The target is xylose isomerase from Actinomycetes.

Target sequence: MPSTHAYALFSQEPDAVLDAVATIGAELVIIPGGIPEEDFTTRDGLARTADLLNGFAEHAGRYGMRLGYHNHWWEIEPRIDGVHALEALAGLLAPEVFLEIDTYWAAVGGADVPALLDRLGARVLALHVKDGPGVKDRPHTAVGQGVMPVPDFLAAAPDALRIVELDNCDTDLYQALADSHAYLTGLERA

Starting minibinder: MKKKRAPIKKKDGNTLTVEVFLNGNGLYEIKLEFSPKLRFIMTFKTEEELKKAIKIVKEIYEQ

Predicted complex (target, then binder):
């Protein structure tokens, strides 16, 4: 399913943004950030966030699109009512709102990622698959060369689209592409 | 500003789908779809870097 990240929904007329997204053929509009991190630390913050995202989801629905959210570590680190803040948020979101789970940042945020994916269930349409040293301020590695138990993450959401985003790798970018591709296709065979 | 590129026929007979566009942050993005379930995204500051990326991806997979 064609998708795009849209920070512009926070600062521009939603209909104008969604017209542009429709012009490029996207069916999924993903919020990749822009919510204040402190709004994930309280019930009231999550309620405001849900109201905002549900409003965008209603707008997207009029264009035949679905709205999604892409996490970092700060949506995971707080706990609200004994669950990760992202899970508490998901309980407030309209059922058609999906999640694009960044498994690397979820692990850095302290989640048991396979268990988190299982609890989020059908809301998880896509995974961002990254690997690296498992800390906030260090470069990533090719998938399969870091500390992440990537096979366990993939097995927990086997129907999700797997998106590898390669960044912070100017001189080794193409080796990282080839290595990550070979690693991931090797797992599909197994 | 989305452009589809001619698919790359890989040595194993499968096809790699390549799409390029200028994303919402003003960066040149390449999407490589190796299968319905596996996509790679690479992002570049300039069109020149993007063209180099396309050439190198072809060198890796087409031959």
């Amino acid at each position: 399913m064609p998708s795009t990240h849209a920070y512009a929904l926070f600062s521009q007329e939603p209909d104008a943004v969604l017209d542009a997204v429709a012009t490029i053929g996207a069916e999924l509009v993903i919020i990749p950030g822009g919510i204040p991190e402190e709004d994930f630390t309280t019930r009231d913050g999550l309620a405001r966030t849900a109201d905002l995202l549900n409003g965008f989801a209603e707008h997207a629905g009029r264009y035949g699109m679905r709205l999604g959210y892409h996490n970092h570590w700060w949506e995971i680190e707080p706990r609200i009512d004994g669950v990760h803040a992202l899970e508490a948020l998901a309980g407030l979101l309209a059922p058609e709102v999906f999640l694009e789970i960044d498994t690397y940042w979820a692990a850095v945020g302290g989640a048991d990622v396979p268990a988190l994916l299982d609890r989020l269930g059908a809301r998880v349409l896509a995974l961002h698959v990254k690997d690296g040293p498992g800390v906030k301020d260090r470069p990533h590695t090719a998938v399969g060369q870091g500390v992440m138990p990537v096979p366990d993450f993939l097995a927990a959401a086997p129907d999700a689209l797997r998106i590898v985003e390669l960044d912070n790798c100017d001189t080794d970018l193409y080796q990282a592409l080839a290595d990550s591709h070979a690693y991931l296709t090797g797992l599909e065979r197994a | 500003m989305k452009k589809k590129r001619a698919p790359i026929k890989k040595k194993d007979g499968n096809t790699l789908t390549v799409e390029v566009f200028l994303n919402g942050n003003g960066l040149y993005e390449i999407k490589l779809e190796f299968s319905p379930k596996l996509r790679f995204i690479m992002t570049f500051k300039t069109e020149e870097e993007l063209k180099k990326a396309i050439k190198i991806v072809k060198e890796i997979y087409e031959q």

All structures and outcomes here are a computational model's predictions, and none comes from a lab measurement.

## Round 1: Pro36Leu

With Pro36Leu in place, the binder is predicted to bind about as well as the starting design, which remains the running best. Position 36 sits in a binder loop and only grazes the target's Leu161. Leucine offers a longer greasy side chain but gets no further contact.

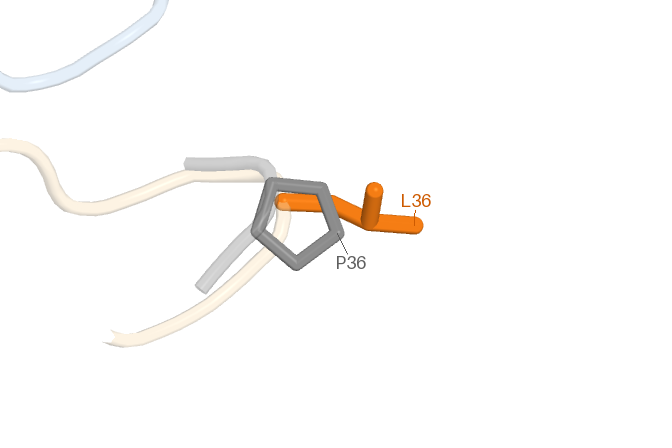
Pro36Leu, with the old side chain gray and the new one orange; target residues, blue in these close-ups, are too distant to appear here. Throughout, dashed lines are the polar contacts of just the one model drawn; the description keeps to bonds found in a majority of the models.

## Round 2: Pro36Asp

Following Pro36Asp, predicted binding is essentially unaltered, and the proline stays. Aspartate also just brushes the target's Leu161. Since a hydrophobic and a charged replacement fare alike, this side chain probably contributes little to the interface.

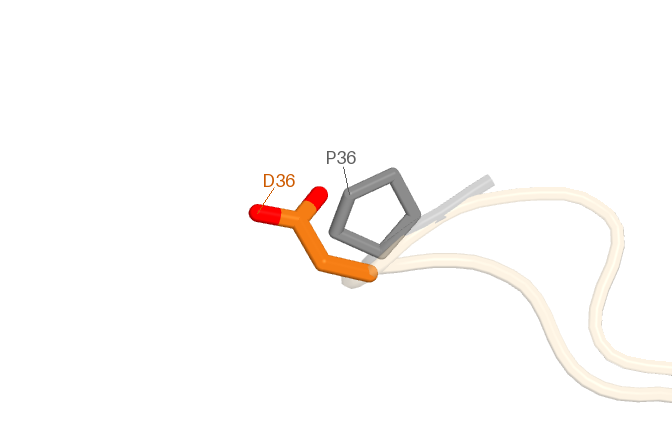
Pro36Asp, with no target residue near enough to draw.

## Round 3: Phe40Tyr+Ile60Leu

The Phe40Tyr+Ile60Leu variant underperforms the running best in predicted binding and is dropped. Phe40, on the binder's fourth strand, rests against the target's Val164, Leu166, Leu177, Ser180 and His181. Tyrosine adds hydrogen bonds to His181 but loses Leu166 and Ser180, while the binder's Phe34, Leu38 and Tyr61 each lose a packing contact.

Helix position 60 skims the target's Tyr174 either way. The likelier culprit is therefore a hydroxyl disturbing a largely hydrophobic pocket, though the substitutions are not tested separately.

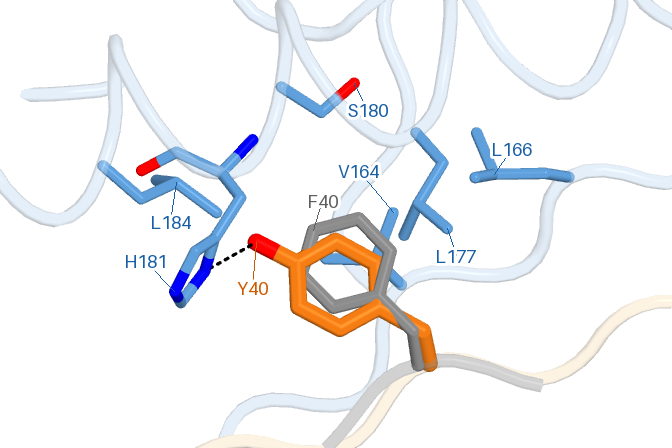
Phe40Tyr among target residues Val164, Leu166, Leu177, Ser180, His181 and Leu184.

## Round 4: Lys31Ile+Lys52Ile

If Lys31Ile+Lys52Ile goes ahead, the running best is expected only to be matched, so both lysines stay. Lys31, on the binder's third strand, hydrogen-bonds to the backbone of the target's Ser3, which an isoleucine side chain cannot do. Helix position 52 remains at the fringe of the target's Tyr174. The binder's Asn25 and Met42 gain packing against target Tyr7 and Tyr174 respectively, perhaps offsetting the lost bond.

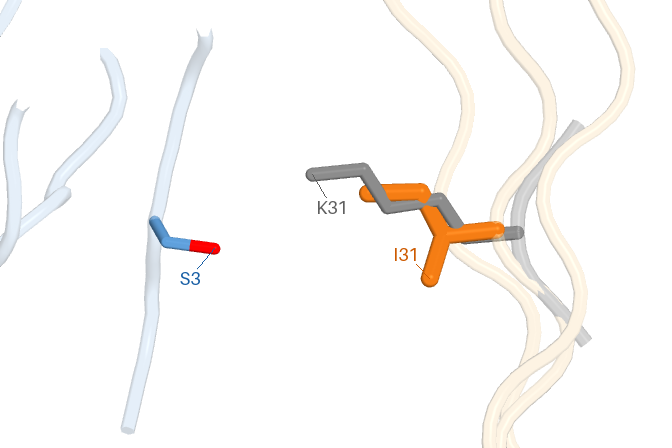
Lys31Ile beside the target's Ser3.

## Round 5: Ala53Trp

Once Ala53Trp is introduced, the modelled interaction weakens, so alanine is retained. Ala53, in the binder's helix, lies against the target's Tyr174, whereas tryptophan reaches Leu173 and Leu177. Some contacts appear elsewhere, but the binder's Met42 and Phe44 lose target Leu173, and its Ile41 loses a backbone hydrogen bond to target Leu166. The large ring seems to crowd out existing contacts and loosen the pairing between binder and target strands.

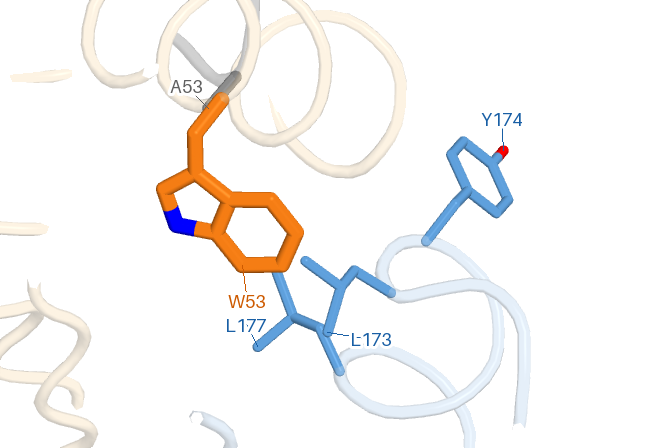
Ala53Trp near the target's Leu173, Tyr174 and Leu177.

## Round 6: Lys37Ile+Ile56Leu

Lys37Ile+Ile56Leu impairs predicted binding and is set aside. In the binder's loop, Lys37 hydrogen-bonds to the backbone of target Pro158, close to the like-charged Arg162. Isoleucine gives up that bond and packs against Arg162, keeping the backbone pairing with it.

In the helix, Leu56 contacts target Tyr174 as Ile56 does, but the binder's Ala53 loses that ring while its Ile60 gains Tyr174 and Leu177. The helix may be seated differently, though neither substitution can be blamed individually.

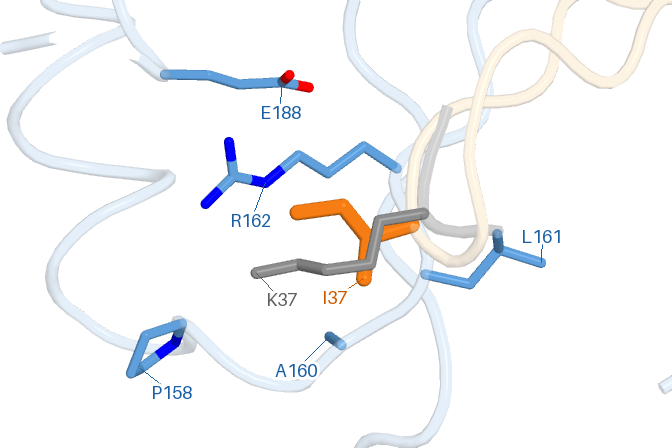
Lys37Ile with the target's Pro158, Ala160, Leu161, Arg162 and Glu188.

## Round 7: Phe34Leu

With Phe34Leu in place, the binder plausibly binds worse according to the prediction, and phenylalanine stays. From the third strand, Phe34 covers the target's Leu177 and His181, while leucine reaches only His181. The binder's Ala53 also loses target Tyr174, and a few gains elsewhere do not compensate. The broad aromatic ring appears better suited to spanning this stretch of target helix.

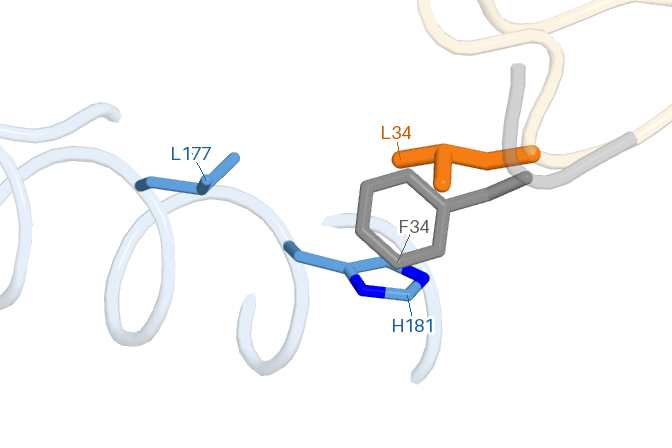
Phe34Leu facing the target's Leu177 and His181.

## Round 8: Pro7Glu

Following Pro7Glu, predicted binding is enhanced, and this variant becomes the running best. Neither residue makes a lasting target contact from the binder's first strand, so the contacts do not explain the gain. One possibility is a more regular strand, since glutamate supplies the backbone NH that proline lacks.

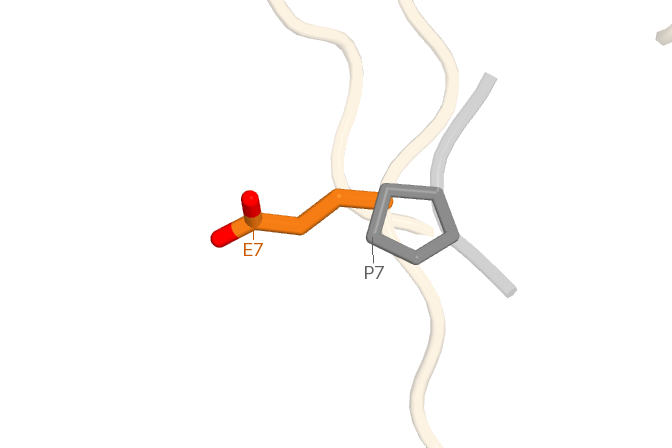
Pro7Glu, with no target residue within drawing range.

## Round 9: Lys31Thr+Tyr61Met

The Lys31Thr+Tyr61Met variant falls short of the running best in modelled binding and is discarded. Threonine loses the bond from binder position 31 to target Ser3. Tyr61, on the binder's helix, packs against target Leu177 and His181 and hydrogen-bonds to the latter, while methionine holds none of these contacts. Losing the Ser3 bond is tolerated in round 4, which points toward the tyrosine as the costlier loss without proving it.

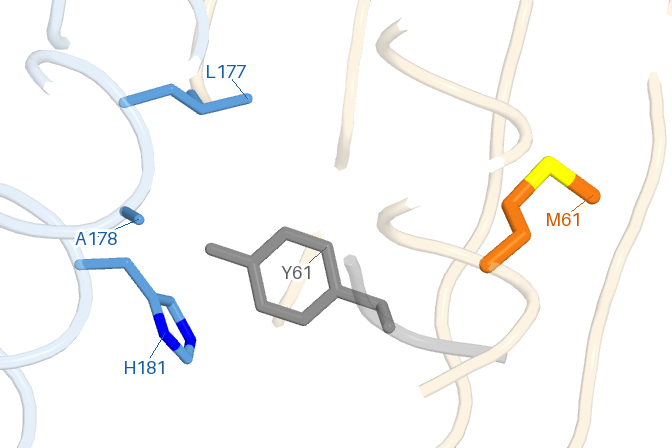
Tyr61Met near the target's Leu177, Ala178 and His181.

## Round 10: Leu38Glu+Phe40Leu

If Leu38Glu+Phe40Leu goes ahead, the running best is predicted to be the better binder by far, so neither substitution is kept. On the fourth strand, Leu38 normally lies against target Arg162 and Leu184, and Phe40 fills the adjoining pocket, by now touching Leu184 too.

The variant cannot be placed reliably on the target, so there are no new contacts to read. Adding a charge while shrinking the central side chain probably undermines the hydrophobic core of the interface, with each substitution's share unknown.

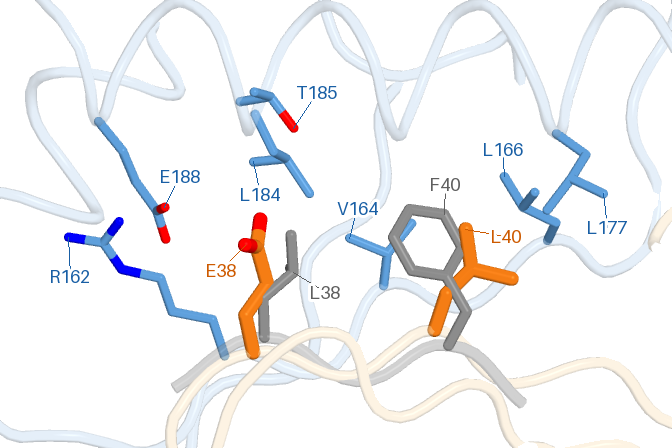
Leu38Glu+Phe40Leu with target residues including Arg162, Val164, Leu166, Leu177 and Leu184.

## Round 11: Gly24Val+Lys31Gln

Once Gly24Val+Lys31Gln is introduced, the predicted interaction strengthens, and both substitutions join Glu7 in the running best. Gly24, in a binder loop, has no stable target contact, but valine settles against the target's Ala6, Ala20 and Val21, a good match for a small hydrophobic side chain. Gln31 preserves the bond to target Ser3.

The binder's Asn25 gains hydrogen bonds to the backbone of target His5 and Tyr7, and its Lys3 packs on target Ile24, though its Arg39 loses target Leu161. The new contacts suggest valine is the main contributor, but it is never tested alone.

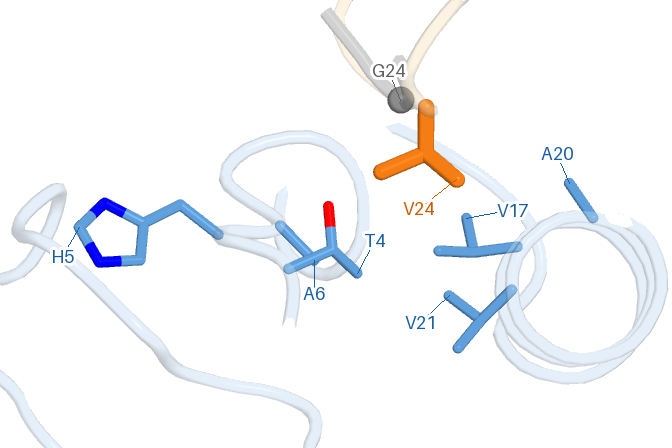
Gly24Val with the target's Thr4, His5, Ala6, Val17, Ala20 and Val21.

## Round 12: Asn25Asp

Asn25Asp does not appreciably move predicted binding, so asparagine stays. This binder loop residue bonds to the backbone of target His5 and Tyr7. Aspartate bonds to Tyr7 and Ala8 instead and packs on Ala6 and Tyr7, while the binder's Val24 adds target Val17. It looks like an even trade between two short polar residues.

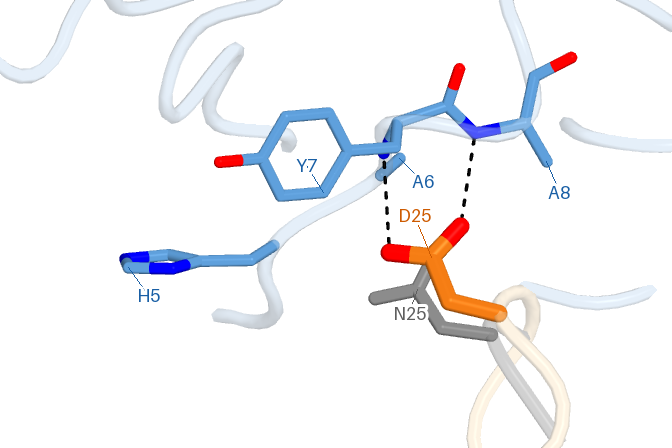
Asn25Asp alongside the target's His5, Ala6, Tyr7 and Ala8.

## Round 13: Glu19Pro

With Glu19Pro in place, the binder is expected to bind less well, and glutamate is retained. Position 19, on the second strand, has no persistent target contact before or after, yet the binder's Tyr61 loses target Leu177. Proline may distort the sheet that supports the interface, an indirect effect the contacts cannot confirm.

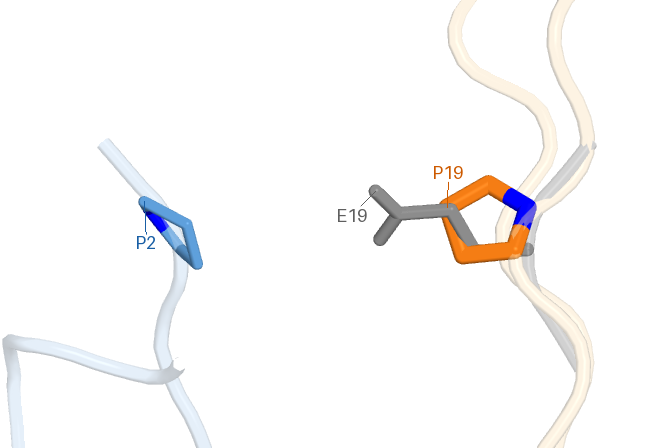
Glu19Pro near the target's Pro2.

## Round 14: Gln31Tyr+Ala53Met

Following Gln31Tyr+Ala53Met, predicted binding is reduced, and the pair is dropped. Tyr31 swaps the hydrogen bond to target Ser3 for packing on Pro2. Met53 leaves target Tyr174 for Leu173 and Leu177, and the binder's Met42 shifts from target Leu173 and Tyr174 to Leu166. This echoes the tryptophan in round 5 and suggests position 53 has little room, although Tyr31 may contribute as well.

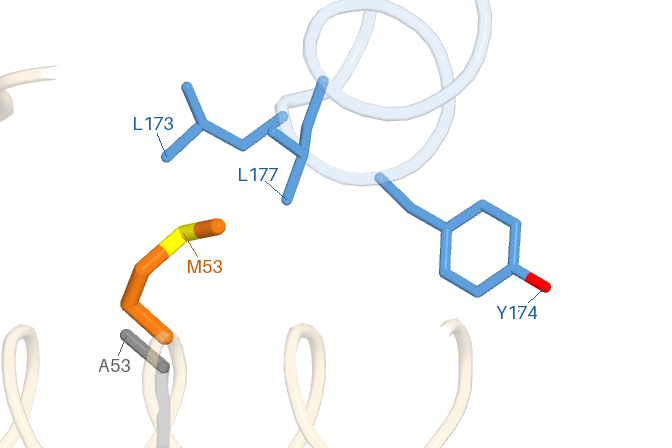
Ala53Met with the target's Leu173, Tyr174 and Leu177.

## Round 15: Arg39Thr

The Arg39Thr variant parallels the running best in predicted binding and is not adopted. Both residues make the same backbone hydrogen bonds from the binder's fourth strand to target Arg162 and Val164. Such strand pairing uses main-chain atoms, which probably explains why the long charged side chain is dispensable.

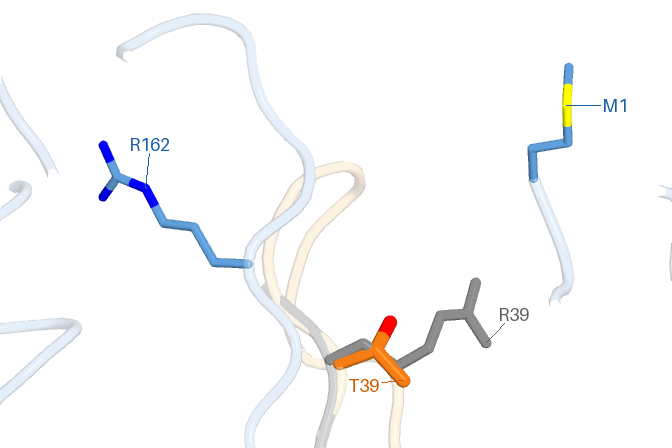
Arg39Thr near the target's Met1 and Arg162.

## Round 16: Thr43Leu

If Thr43Leu goes ahead, predicted binding stays about level, so the running best keeps threonine. Further along the fourth strand, Thr43 has no consistent target contact, and leucine only brushes target Glu165, a poor partner for a hydrocarbon. The binder's Met42 loses target Tyr174 without evident cost.

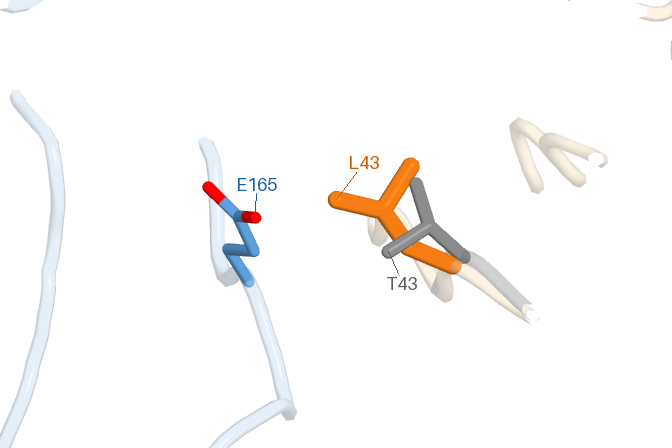
Thr43Leu beside the target's Glu165.

## Round 17: Lys37Tyr+Arg39Trp

Once Lys37Tyr+Arg39Trp is introduced, the modelled interaction persists at about the same strength, and the running best stands. By now the binder's Lys37 has a salt bridge to target Asp159 as well as its bond to Pro158. Tyrosine loses both, while Trp39 adds packing on target Leu161.

Both positions keep their backbone pairing with the target. Either the side-chain changes cancel or they matter little, so the lost Pro158 bond is unlikely to be the whole explanation for round 6.

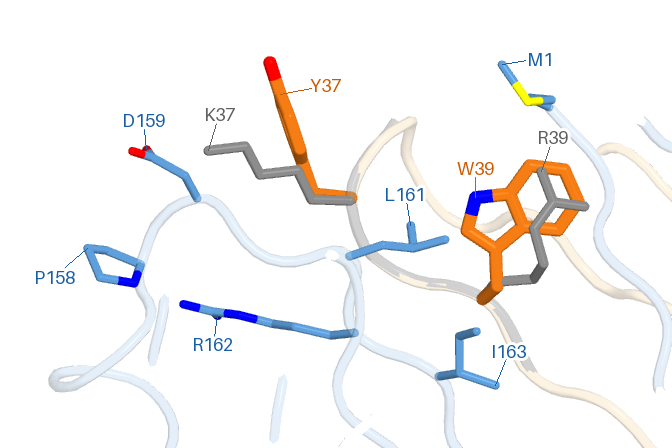
Lys37Tyr+Arg39Trp with target residues including Pro158, Asp159, Leu161, Arg162 and Ile163.

## Round 18: Ile41Val

Ile41Val leaves predicted binding much as it is, and isoleucine stays. One carbon shorter, valine loses the packing against target Ile163 but keeps the fourth strand's backbone bonds to Val164 and Leu166. Again the pairing seems to count for more than the side chain.

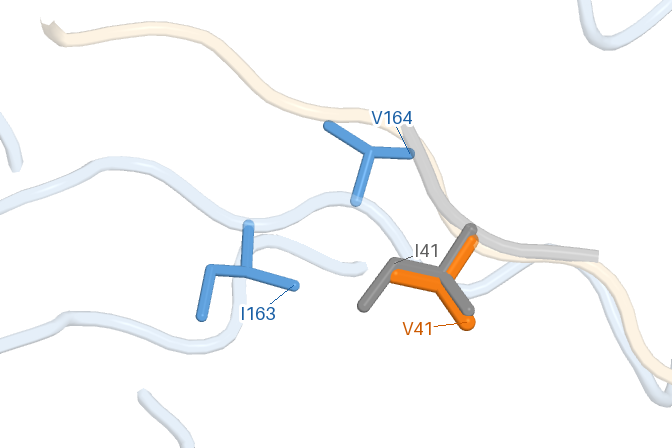
Ile41Val next to the target's Ile163 and Val164.

## The overall best design

The best design carries Pro7Glu+Gly24Val+Lys31Gln. It is predicted to bind better than the starting design, with a confidently modelled interface.

Final sequence: MKKKRAEIKKKDGNTLTVEVFLNVNGLYEIQLEFSPKLRFIMTFKTEEELKKAIKIVKEIYEQ

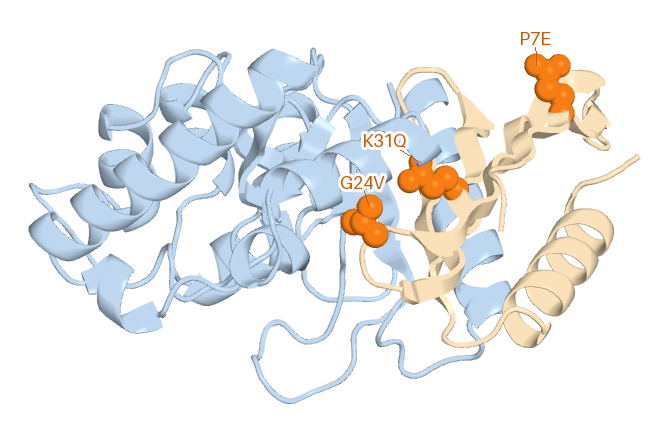
The final complex, with the target pale blue, the binder pale orange and the side chains that differ from the start as orange spheres.

## What this target wants from a binder

The predictions favor a binder strand paired with the target's Arg162, Val164 and Leu166 through the backbone of positions 37, 39 and 41. Side chains at 39 and 41 have some latitude, as do those at the peripheral positions 36 and 43.

Beside that strand, they favor close hydrophobic packing on the target helix running from Leu173 to Leu184. The binder's Phe40 fills the central pocket with Leu38 alongside, while Phe34 and Tyr61 cover target Leu177 and His181, the tyrosine adding a hydrogen bond. Position 53 does best as a small alanine against target Tyr174. Only the preferences at 34 and 53 rest on single substitutions.

Near the target's N-terminus, the favored arrangement is a small hydrophobic residue at binder position 24, asparagine or aspartate at 25 to bond with the target backbone, and glutamine at 31, although its bond to target Ser3 appears optional.

The predictions argue against bulk at 53, smaller replacements for the interface aromatics, charge or added polarity at 38 and 40, and proline at strand positions 7 and 19, even though those two make no stable contact with the target.